# Editing a nanobody against adenylate kinase

The target was an adenylate kinase from bacterial candidate phyla, an enzyme that interconverts adenine nucleotides.

Target sequence: MNIVIMGMPGSGKSTQAEILAKSLGVLHLSTGDIFRKLKQDNTPLGARVETAMDRGHLVNNQDAVEIIDLHLSKLKDKGFALDGAPRDLYQAEHSSTPIDLAIYIKLTDEECIKRLNERGRGDDTPEIIKERLLVYHQLTEPVLDFFRKQNKLLEVDGSPSVEEIARQISDKIKSYGNH

Starting nanobody sequence: QVQLVESGGGLVQAGGSLRLSCAVSGRTSSIAVAGWFRQAPGKEREFVATISWSSDISLYADSVKGRFTISRDTAKNMVFLQMNSLKIEDTALYYCAVLQKGSPGYPRAPEGYNYWGQGTQVTVSS

Computed backbone of the complex, before any changes:
Amino acid sequence: MNIVIMGMPGSGKSTQAEILAKSLGVLHLSTGDIFRKLKQDNTPLGARVETAMDRGHLVNNQDAVEIIDLHLSKLKDKGFALDGAPRDLYQAEHSSTPIDLAIYIKLTDEECIKRLNERGRGDDTPEIIKERLLVYHQLTEPVLDFFRKQNKLLEVDGSPSVEEIARQISDKIKSYGNH
Amino acid sequence: QVQLVESGGGLVQAGGSLRLSCAVSGRTSSIAVAGWFRQAPGKEREFVATISWSSDISLYADSVKGRFTISRDTAKNMVFLQMNSLKIEDTALYYCAVLQKGSPGYPRAPEGYNYWGQGTQVTVSS
Repeated sequence: MNIVIMGMPGSGKSTQAEILAKSLGVLHLSTGDIFRKLKQDNTPLGARVETAMDRGHLVNNQDAVEIIDLHLSKLKDKGFALDGAPRDLYQAEHSSTPIDLAIYIKLTDEECIKRLNERGRGDDTPEIIKERLLVYHQLTEPVLDFFRKQNKLLEVDGSPSVEEIARQISDKIKSYGNH
Repeated sequence: QVQLVESGGGLVQAGGSLRLSCAVSGRTSSIAVAGWFRQAPGKEREFVATISWSSDISLYADSVKGRFTISRDTAKNMVFLQMNSLKIEDTALYYCAVLQKGSPGYPRAPEGYNYWGQGTQVTVSS
């Protein structure tokens, strides 16, 4: 089963993706980790990724799709839980690996900001957090409609505990698979 | 498919206030971000402020923080810029602009914005 976990920064999507991956016996993939590792490879693609990240810009969509598809192709029959992509509609429409289900962890902007401030990442200033949320709403919200139109979107409330969210995700996947 | 019309510019003494308005028409459901930019004579167009169309998240240029406030009224399709404690260096042609949902532009960068108004002149005198 090929699953994507979506949500705003601070929504706990990586934590939930790891829990779900473990529960399903699949690999958890994070695009942030993939891009960070690629910076270390000293390739032309790695250099473009480094330049974009150093400028605080998003990785070019064509490069992002290529990188992500390469990693997903190695898992095509094993399944995966991916967090961090698709980031925008271009990525969703141009991915060559089929996605069975998208899970959206829903939070308000205020709650996301609160959580990011409390976790105290050194590079998450209030202005950086606000810009990340603006870009999220600009680029990622249309992806929810993309999956919703295909009946592949499961929304969960992100306000409860990690354990409660994980149980809700598990229950919704079981109900989705029985239909 | 979005049209923008600015108003509220004019001549004001330093320390004074102005409120700019931007009427947005057309396909307003596709708007992700609205913003204000300015261009002084002989300078590049620069970021002033931006706001989410769906929330109250806003960003400001350092030069205007604490003096300017961006807001919007999605029911009336209006964007506003309240400018207080105006300085001579705030003199510029002020533009309203929108970024559409799904567009790859960055909220602080003028080159990514999809639609622009014609601008309204603000002149601050000593």

The site was largely helical, with target Leu134 lying among polar residues such as Asp109, Glu127, Lys130, Glu131 and Gln138. The nanobody approached it mainly through two binding loops, CDR2 and CDR3, with a little help from CDR1. All structures and binding outcomes here were computed, not measured.

Numbering runs sequentially along each chain, not by an antibody scheme, and residues belong to the binder unless marked as the target's. Each mutant was made from the incumbent, the best design so far, and compared with it.

## Lys101Thr + Ser103Tyr + Gly105Asn

In CDR3, Lys101 grazed target Gln138 and Pro142, while Ser103 and Gly105 made backbone hydrogen bonds to that glutamine. After these edits, the predicted affinity was much lower. The mutant could not be placed reliably, perhaps because larger side chains at 103 and 105 distorted the loop.

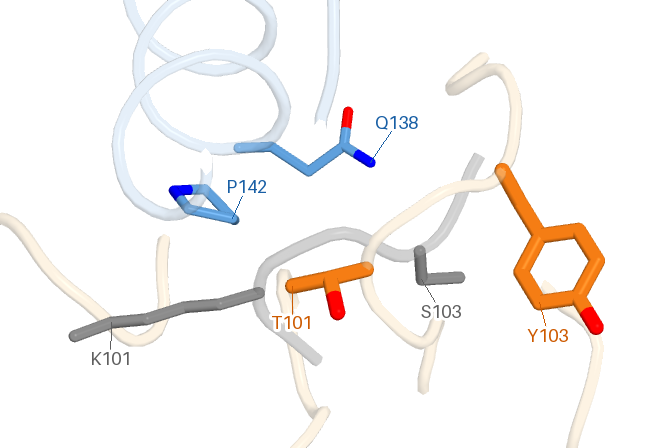
Ser103Tyr and Lys101Thr near target Gln138 and Pro142, with old side chains gray, new ones orange and target residues blue. In every panel, a dashed line is a polar contact in that particular model; the text counts only contacts that most of the models share.

## Lys101Thr + Gly102Met + Pro104Ile

Gly102 shared a backbone-to-backbone hydrogen bond with target Gln138, which its CDR3 neighbours Lys101 and Pro104 only brushed. Carrying these edits, the binder formed a weaker modelled interaction than the incumbent.

Thr101 rested on target Pro142 and Met102 on target Leu89, while Ile104 touched little. Despite gains elsewhere, the backbone bonds from 102 and 103 disappeared, suggesting that added packing could not replace them.

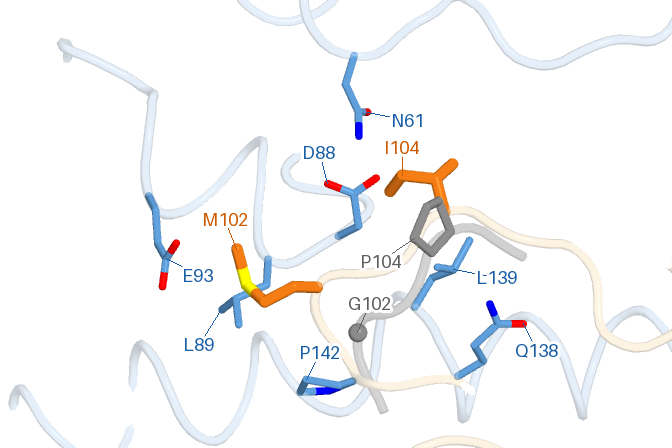
Gly102Met and Pro104Ile near target Leu89, Gln138 and Leu139.

## Gly102Met + Pro107Thr

Both edits fell in CDR3, where Gly102 bonded to target Gln138 and Pro107 lay against target Leu134 and Val135. Together they made predicted binding much weaker. No dependable complex emerged. Replacing both a flexible glycine and a rigid proline may have changed the loop's shape.

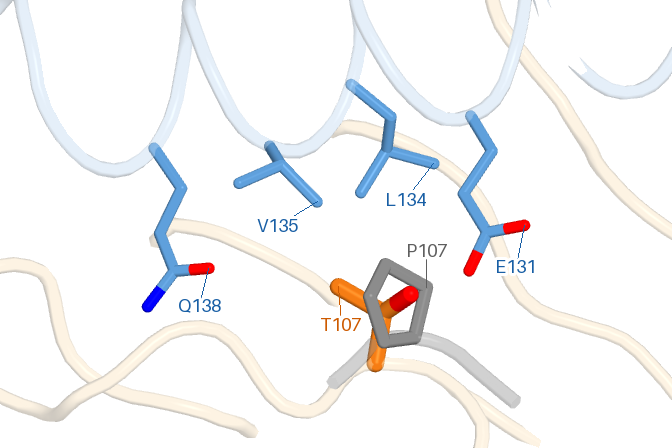
Pro107Thr near target Leu134 and Val135.

## Ile57Val + Gly102Leu + Pro104Ser

Ile57 in CDR2 sat against target Asp109, Lys130, Leu133 and Leu134. Gly102 bonded to target Gln138, which Pro104 skimmed. After the edits, the computed affinity was lower.

Val57 kept the same partners, Ser104 stayed peripheral, and CDR2 gained contacts. Leu102, like methionine before it, reached target Leu89 but lost the backbone bond, a plausible cause of the decline.

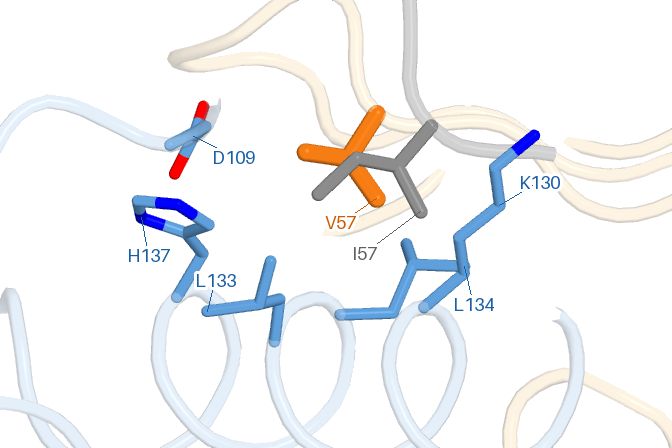
Ile57Val near target Asp109, Lys130, Leu133 and Leu134.

## Ala32Met + Tyr106Arg

Ala32 in CDR1 touched target Gln138, while Tyr106 in CDR3 met target His57 and the backbone of target Leu58. This mutant's predicted interaction was weaker than the incumbent's.

Met32 spread across target His137, Gln138 and Glu141, and Arg106 formed a salt bridge with target Glu131. These apparently favorable contacts did not explain the result.

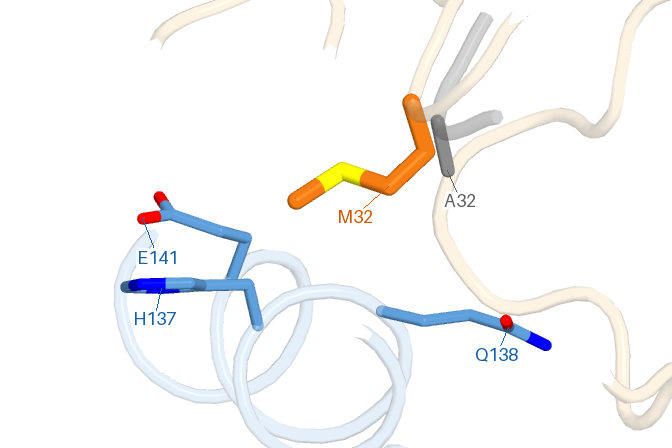
Ala32Met near target His137, Gln138 and Glu141.

## Gly102Leu + Arg108Tyr

In CDR3, Gly102 held the backbone of target Gln138 and Arg108 formed a salt bridge with target Glu131. The edits made modelled binding much weaker. With no trustworthy structure, their effects could not be separated, although every earlier mutant lacking Gly102 had also fared poorly.

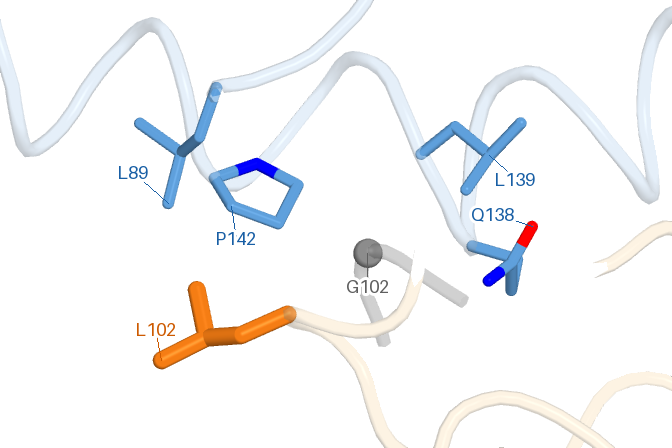
Gly102Leu near target Leu89 and Gln138.

## Ile57Thr + Pro107Phe

Ile57 lay between target Asp109, Lys130, Leu133 and Leu134, and Pro107 covered target Leu134 and Val135. After these edits, the predicted affinity was higher, and both were carried forward.

Thr57 hydrogen-bonded to target Asp109 while still touching target Lys130 and Leu134. Phe107 lay across target Glu131 and Leu134, and Tyr106 now bonded to that glutamate. A hydroxyl probably suited the acidic neighbour, and a ring the exposed leucine, but neither edit was tested alone.

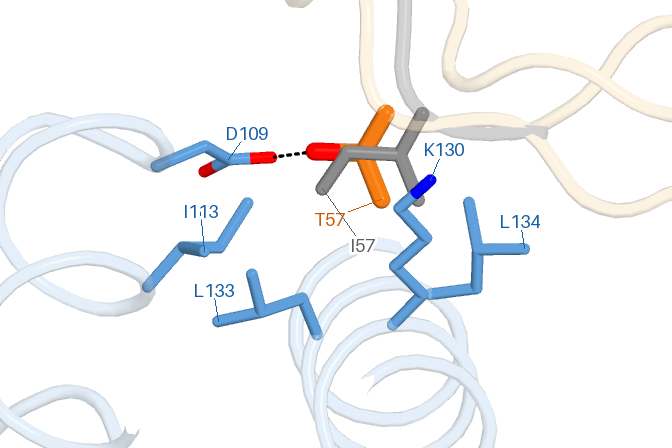
Ile57Thr near target Asp109, Lys130 and Leu134.

## Ala32Leu + Thr57Glu + Gly105Thr

Ala32 and the Gly105 backbone contacted target Gln138, while Thr57 bonded to target Asp109. Carrying these edits, the binder was predicted to interact much more weakly than the incumbent. Its placement was uncertain. Glu57 might have been repelled by the aspartate, or Thr105 might have strained CDR3.

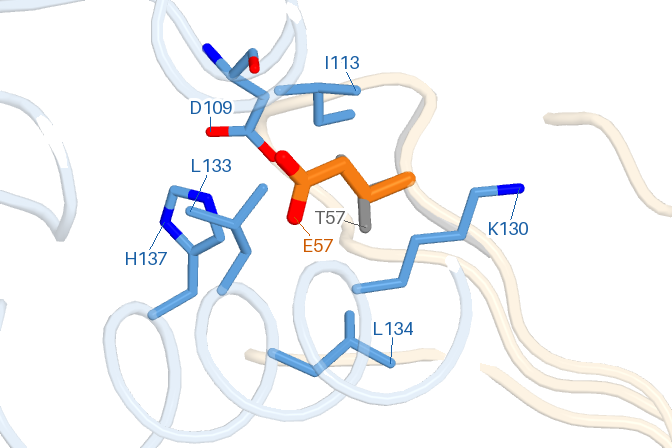
Thr57Glu, overlaid on the earlier design's pose, near target Asp109 and Lys130.

## Leu99Ile + Arg108Tyr

Leu99 in CDR3 leaned on target Gln138, and Arg108 by now paired with target Glu127 and Glu131. The edits made computed binding much weaker, leaving no reliable interface to inspect. Isoleucine branches nearer the backbone and tyrosine is uncharged, but which change mattered was unclear.

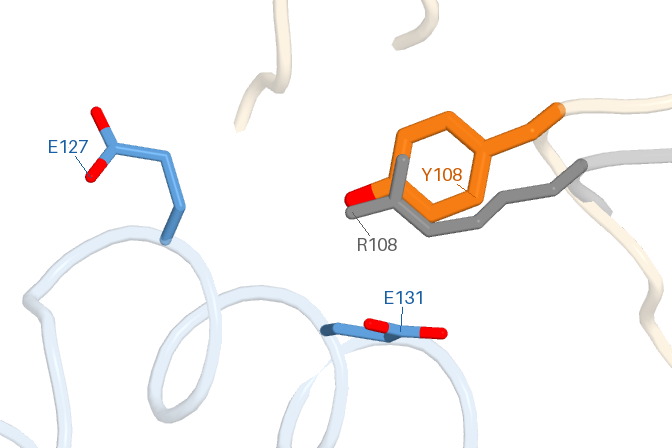
Arg108Tyr near target Glu127 and Glu131.

## Leu99Ala + Tyr106Asn + Phe107Pro

Within CDR3, Leu99 touched target Gln138, Tyr106 bonded to target Glu131, and Phe107 covered target Glu131 and Leu134. After the edits, the expected affinity was lower.

Ala99 and Asn106 scarcely reached their partners, and Pro107 met target Val135 instead. The Gly105 backbone bond vanished, as did the bridge from Arg108 to target Glu127. Smaller side chains at 99 and 107 may have left the loop less well supported.

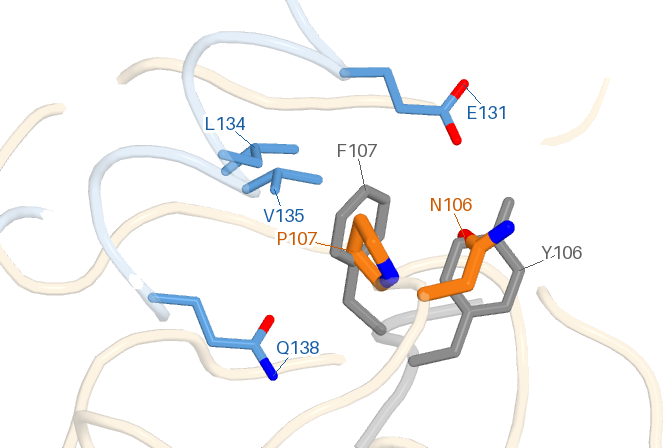
Phe107Pro and Tyr106Asn near target Glu131, Leu134 and Val135.

## Ala32Gln + Leu59Tyr + Arg108His

Ala32 touched target Gln138. Leu59 in CDR2 nestled among target Glu127, Lys130, Glu131 and Leu134, and Arg108 paired with both glutamates. This mutant's modelled interaction was much weaker than the incumbent's. No convincing arrangement was found. Tyrosine may have crowded the space that leucine filled, though any of the edits could have contributed.

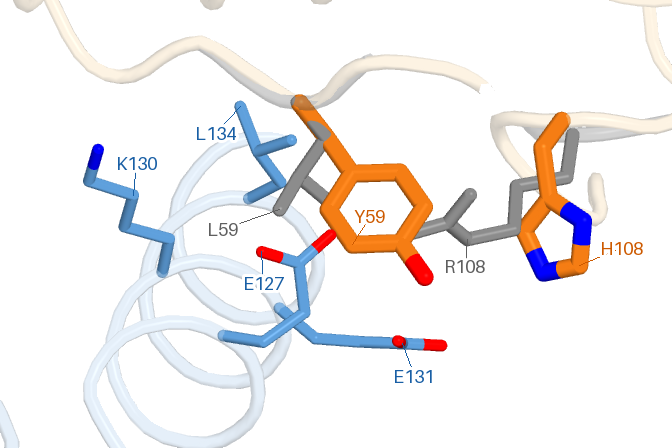
Leu59Tyr and Arg108His, overlaid on the earlier design's pose, near target Glu127, Lys130 and Glu131.

## Ser58Trp + Gly105His + Arg108Tyr

Ser58 in CDR2 grazed target Lys130, Gly105 bonded to target Gln138, and Arg108 bridged to target Glu127 and Glu131. The edits made predicted binding much weaker. As with the other mutants lacking Gly105, the complex was poorly defined, hinting that the loop needed glycine's backbone freedom there.

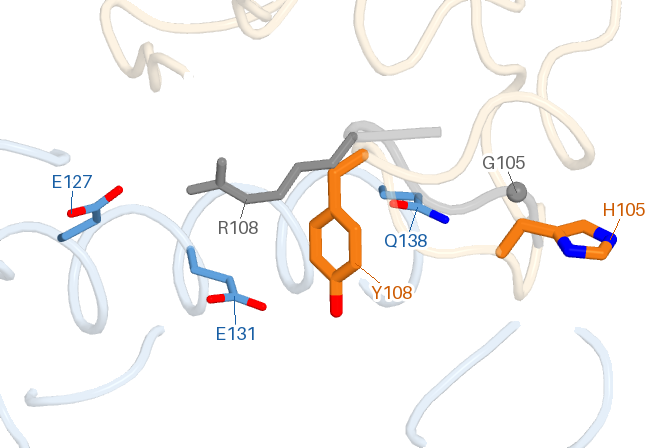
Arg108Tyr and Gly105His near target Glu127, Glu131 and Gln138.

## Leu59His + Pro104Gln + Tyr106Lys

Leu59 contacted target Glu127, Lys130, Glu131 and Leu134. Pro104 brushed target Gln138 and Leu139, and Tyr106 bonded to target Glu131. After the edits, the computed affinity was lower.

Gln104 gained a hydrogen bond to target Asp88, but Lys106 found no stable partner. His59 retained only target Glu127, to which Arg108 lost its bridge. Reduced packing at 59 was a likely cost.

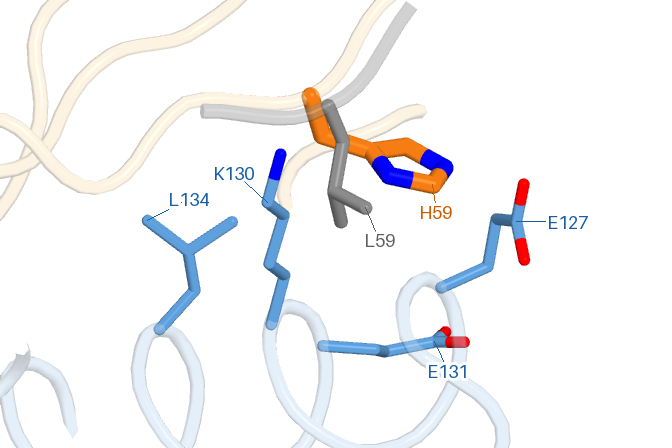
Leu59His near target Glu127, Lys130, Glu131 and Leu134.

## Ser52Ala + Ser58Ala + Tyr106Asn

In CDR2, Ser52 skimmed target Leu134 and His137, and Ser58 skimmed target Lys130. Tyr106 bonded to target Glu131. Carrying these edits, the binder formed a stronger predicted interaction than the incumbent, and all three were kept.

Ala52 settled against target His137, and Lys101 against target Pro142. Ala58 remained marginal, and Asn106 had no lasting contact, so the tyrosine's bond appeared dispensable. A small nonpolar side chain at 52 may have fitted the histidine ring better than a hydroxyl did.

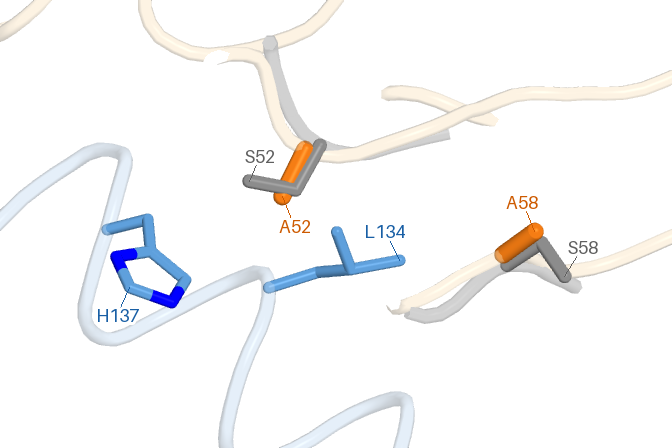
Ser52Ala and Ser58Ala with target Leu134 and His137.

## Leu99His + Phe107Ile

Leu99 rested on target Gln138, and Phe107 on target Glu131 and Leu134. The edits made modelled binding weaker.

His99 added a hydrogen bond to target Gln138, but Ala32 lost touch with that residue, and Ile107 reached only target Leu134. The new bond perhaps failed to compensate for losing the broad phenyl ring.

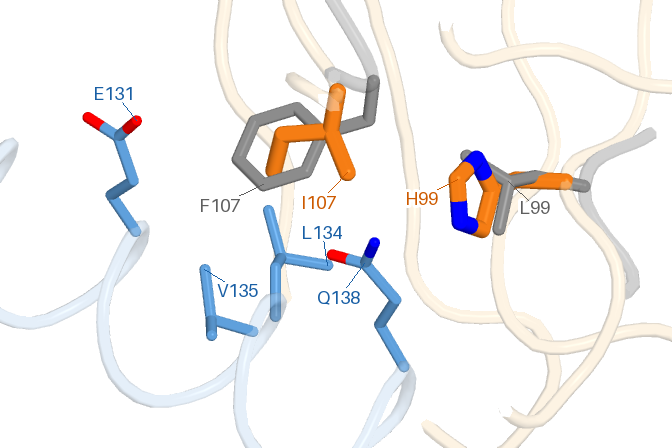
Phe107Ile and Leu99His near target Glu131, Leu134 and Gln138.

## Val33Leu + Asp56Pro + Arg108Tyr

Val33 in CDR1 just reached target Leu134, Asp56 in CDR2 had no consistent partner, and Arg108 paired with target Glu127 and Glu131. After these edits, the predicted affinity was higher, and the mutant became the incumbent.

Leu33 pressed against target Leu134, Pro56 made no stable contact, and Ala32 left target Gln138. Tyr108 replaced the salt bridges with packing and a hydrogen bond to target Glu131. Fuller cover of the leucine, or a stiffer CDR2, may have helped. Arg108Tyr had appeared in three much poorer mutants, so its value probably depended on the surrounding sequence, or its companions caused those losses.

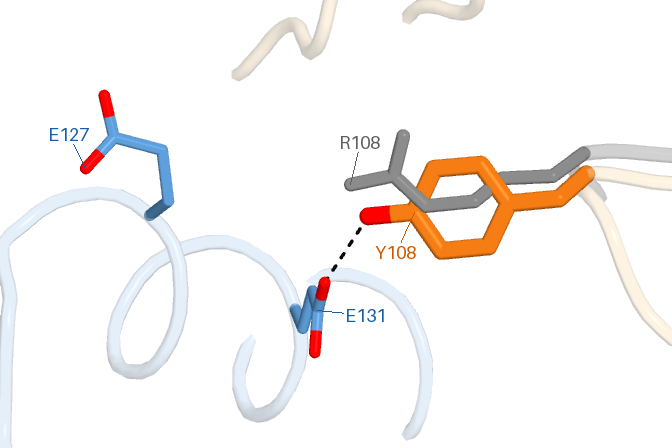
Arg108Tyr beside target Glu127 and Glu131.

## The resulting design

The overall best design carried Val33Leu + Ser52Ala + Asp56Pro + Ile57Thr + Ser58Ala + Tyr106Asn + Pro107Phe + Arg108Tyr. It was predicted to bind much better than the starting nanobody, with a confidently modelled interface.

Final sequence: QVQLVESGGGLVQAGGSLRLSCAVSGRTSSIALAGWFRQAPGKEREFVATIAWSSPTALYADSVKGRFTISRDTAKNMVFLQMNSLKIEDTALYYCAVLQKGSPGNFYAPEGYNYWGQGTQVTVSS

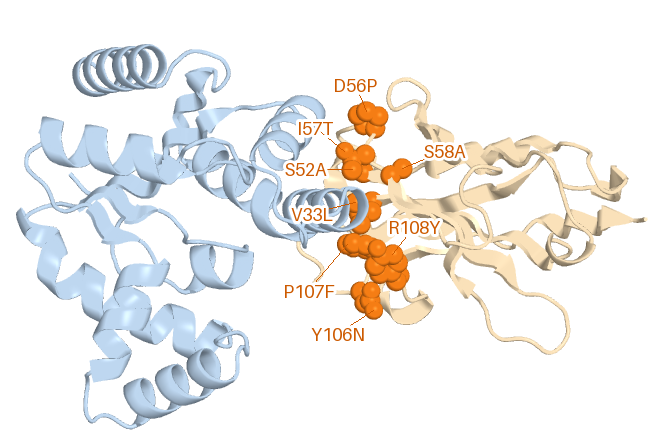
The whole final complex, with the target pale blue, the binder pale orange and side chains that differ from the start as orange spheres.

## What this target wants from a binder

The predictions favored surrounding target Leu134 with nonpolar side chains: leucines at 33 and 59 and phenylalanine at 107. They also favored holding target Gln138 with Leu99 and the backbones of Gly102, Ser103 and Gly105.

Around this core, small Ala52 suited target His137, and hydroxyls suited the acidic residues: Ser55 and Thr57 at target Asp109, Ser54 at target Glu141, and Tyr108 at target Glu131. Framework Lys65 and CDR3 Lys101 supplied salt bridges to target Glu127 and Asp145, respectively.

The predictions disfavored every mutant that replaced Gly102, Gly105, Leu59, Leu99 or Phe107, although grouped edits left individual effects uncertain. They argued most consistently against trading the CDR3 backbone bonds or central packing for new contacts at the rim.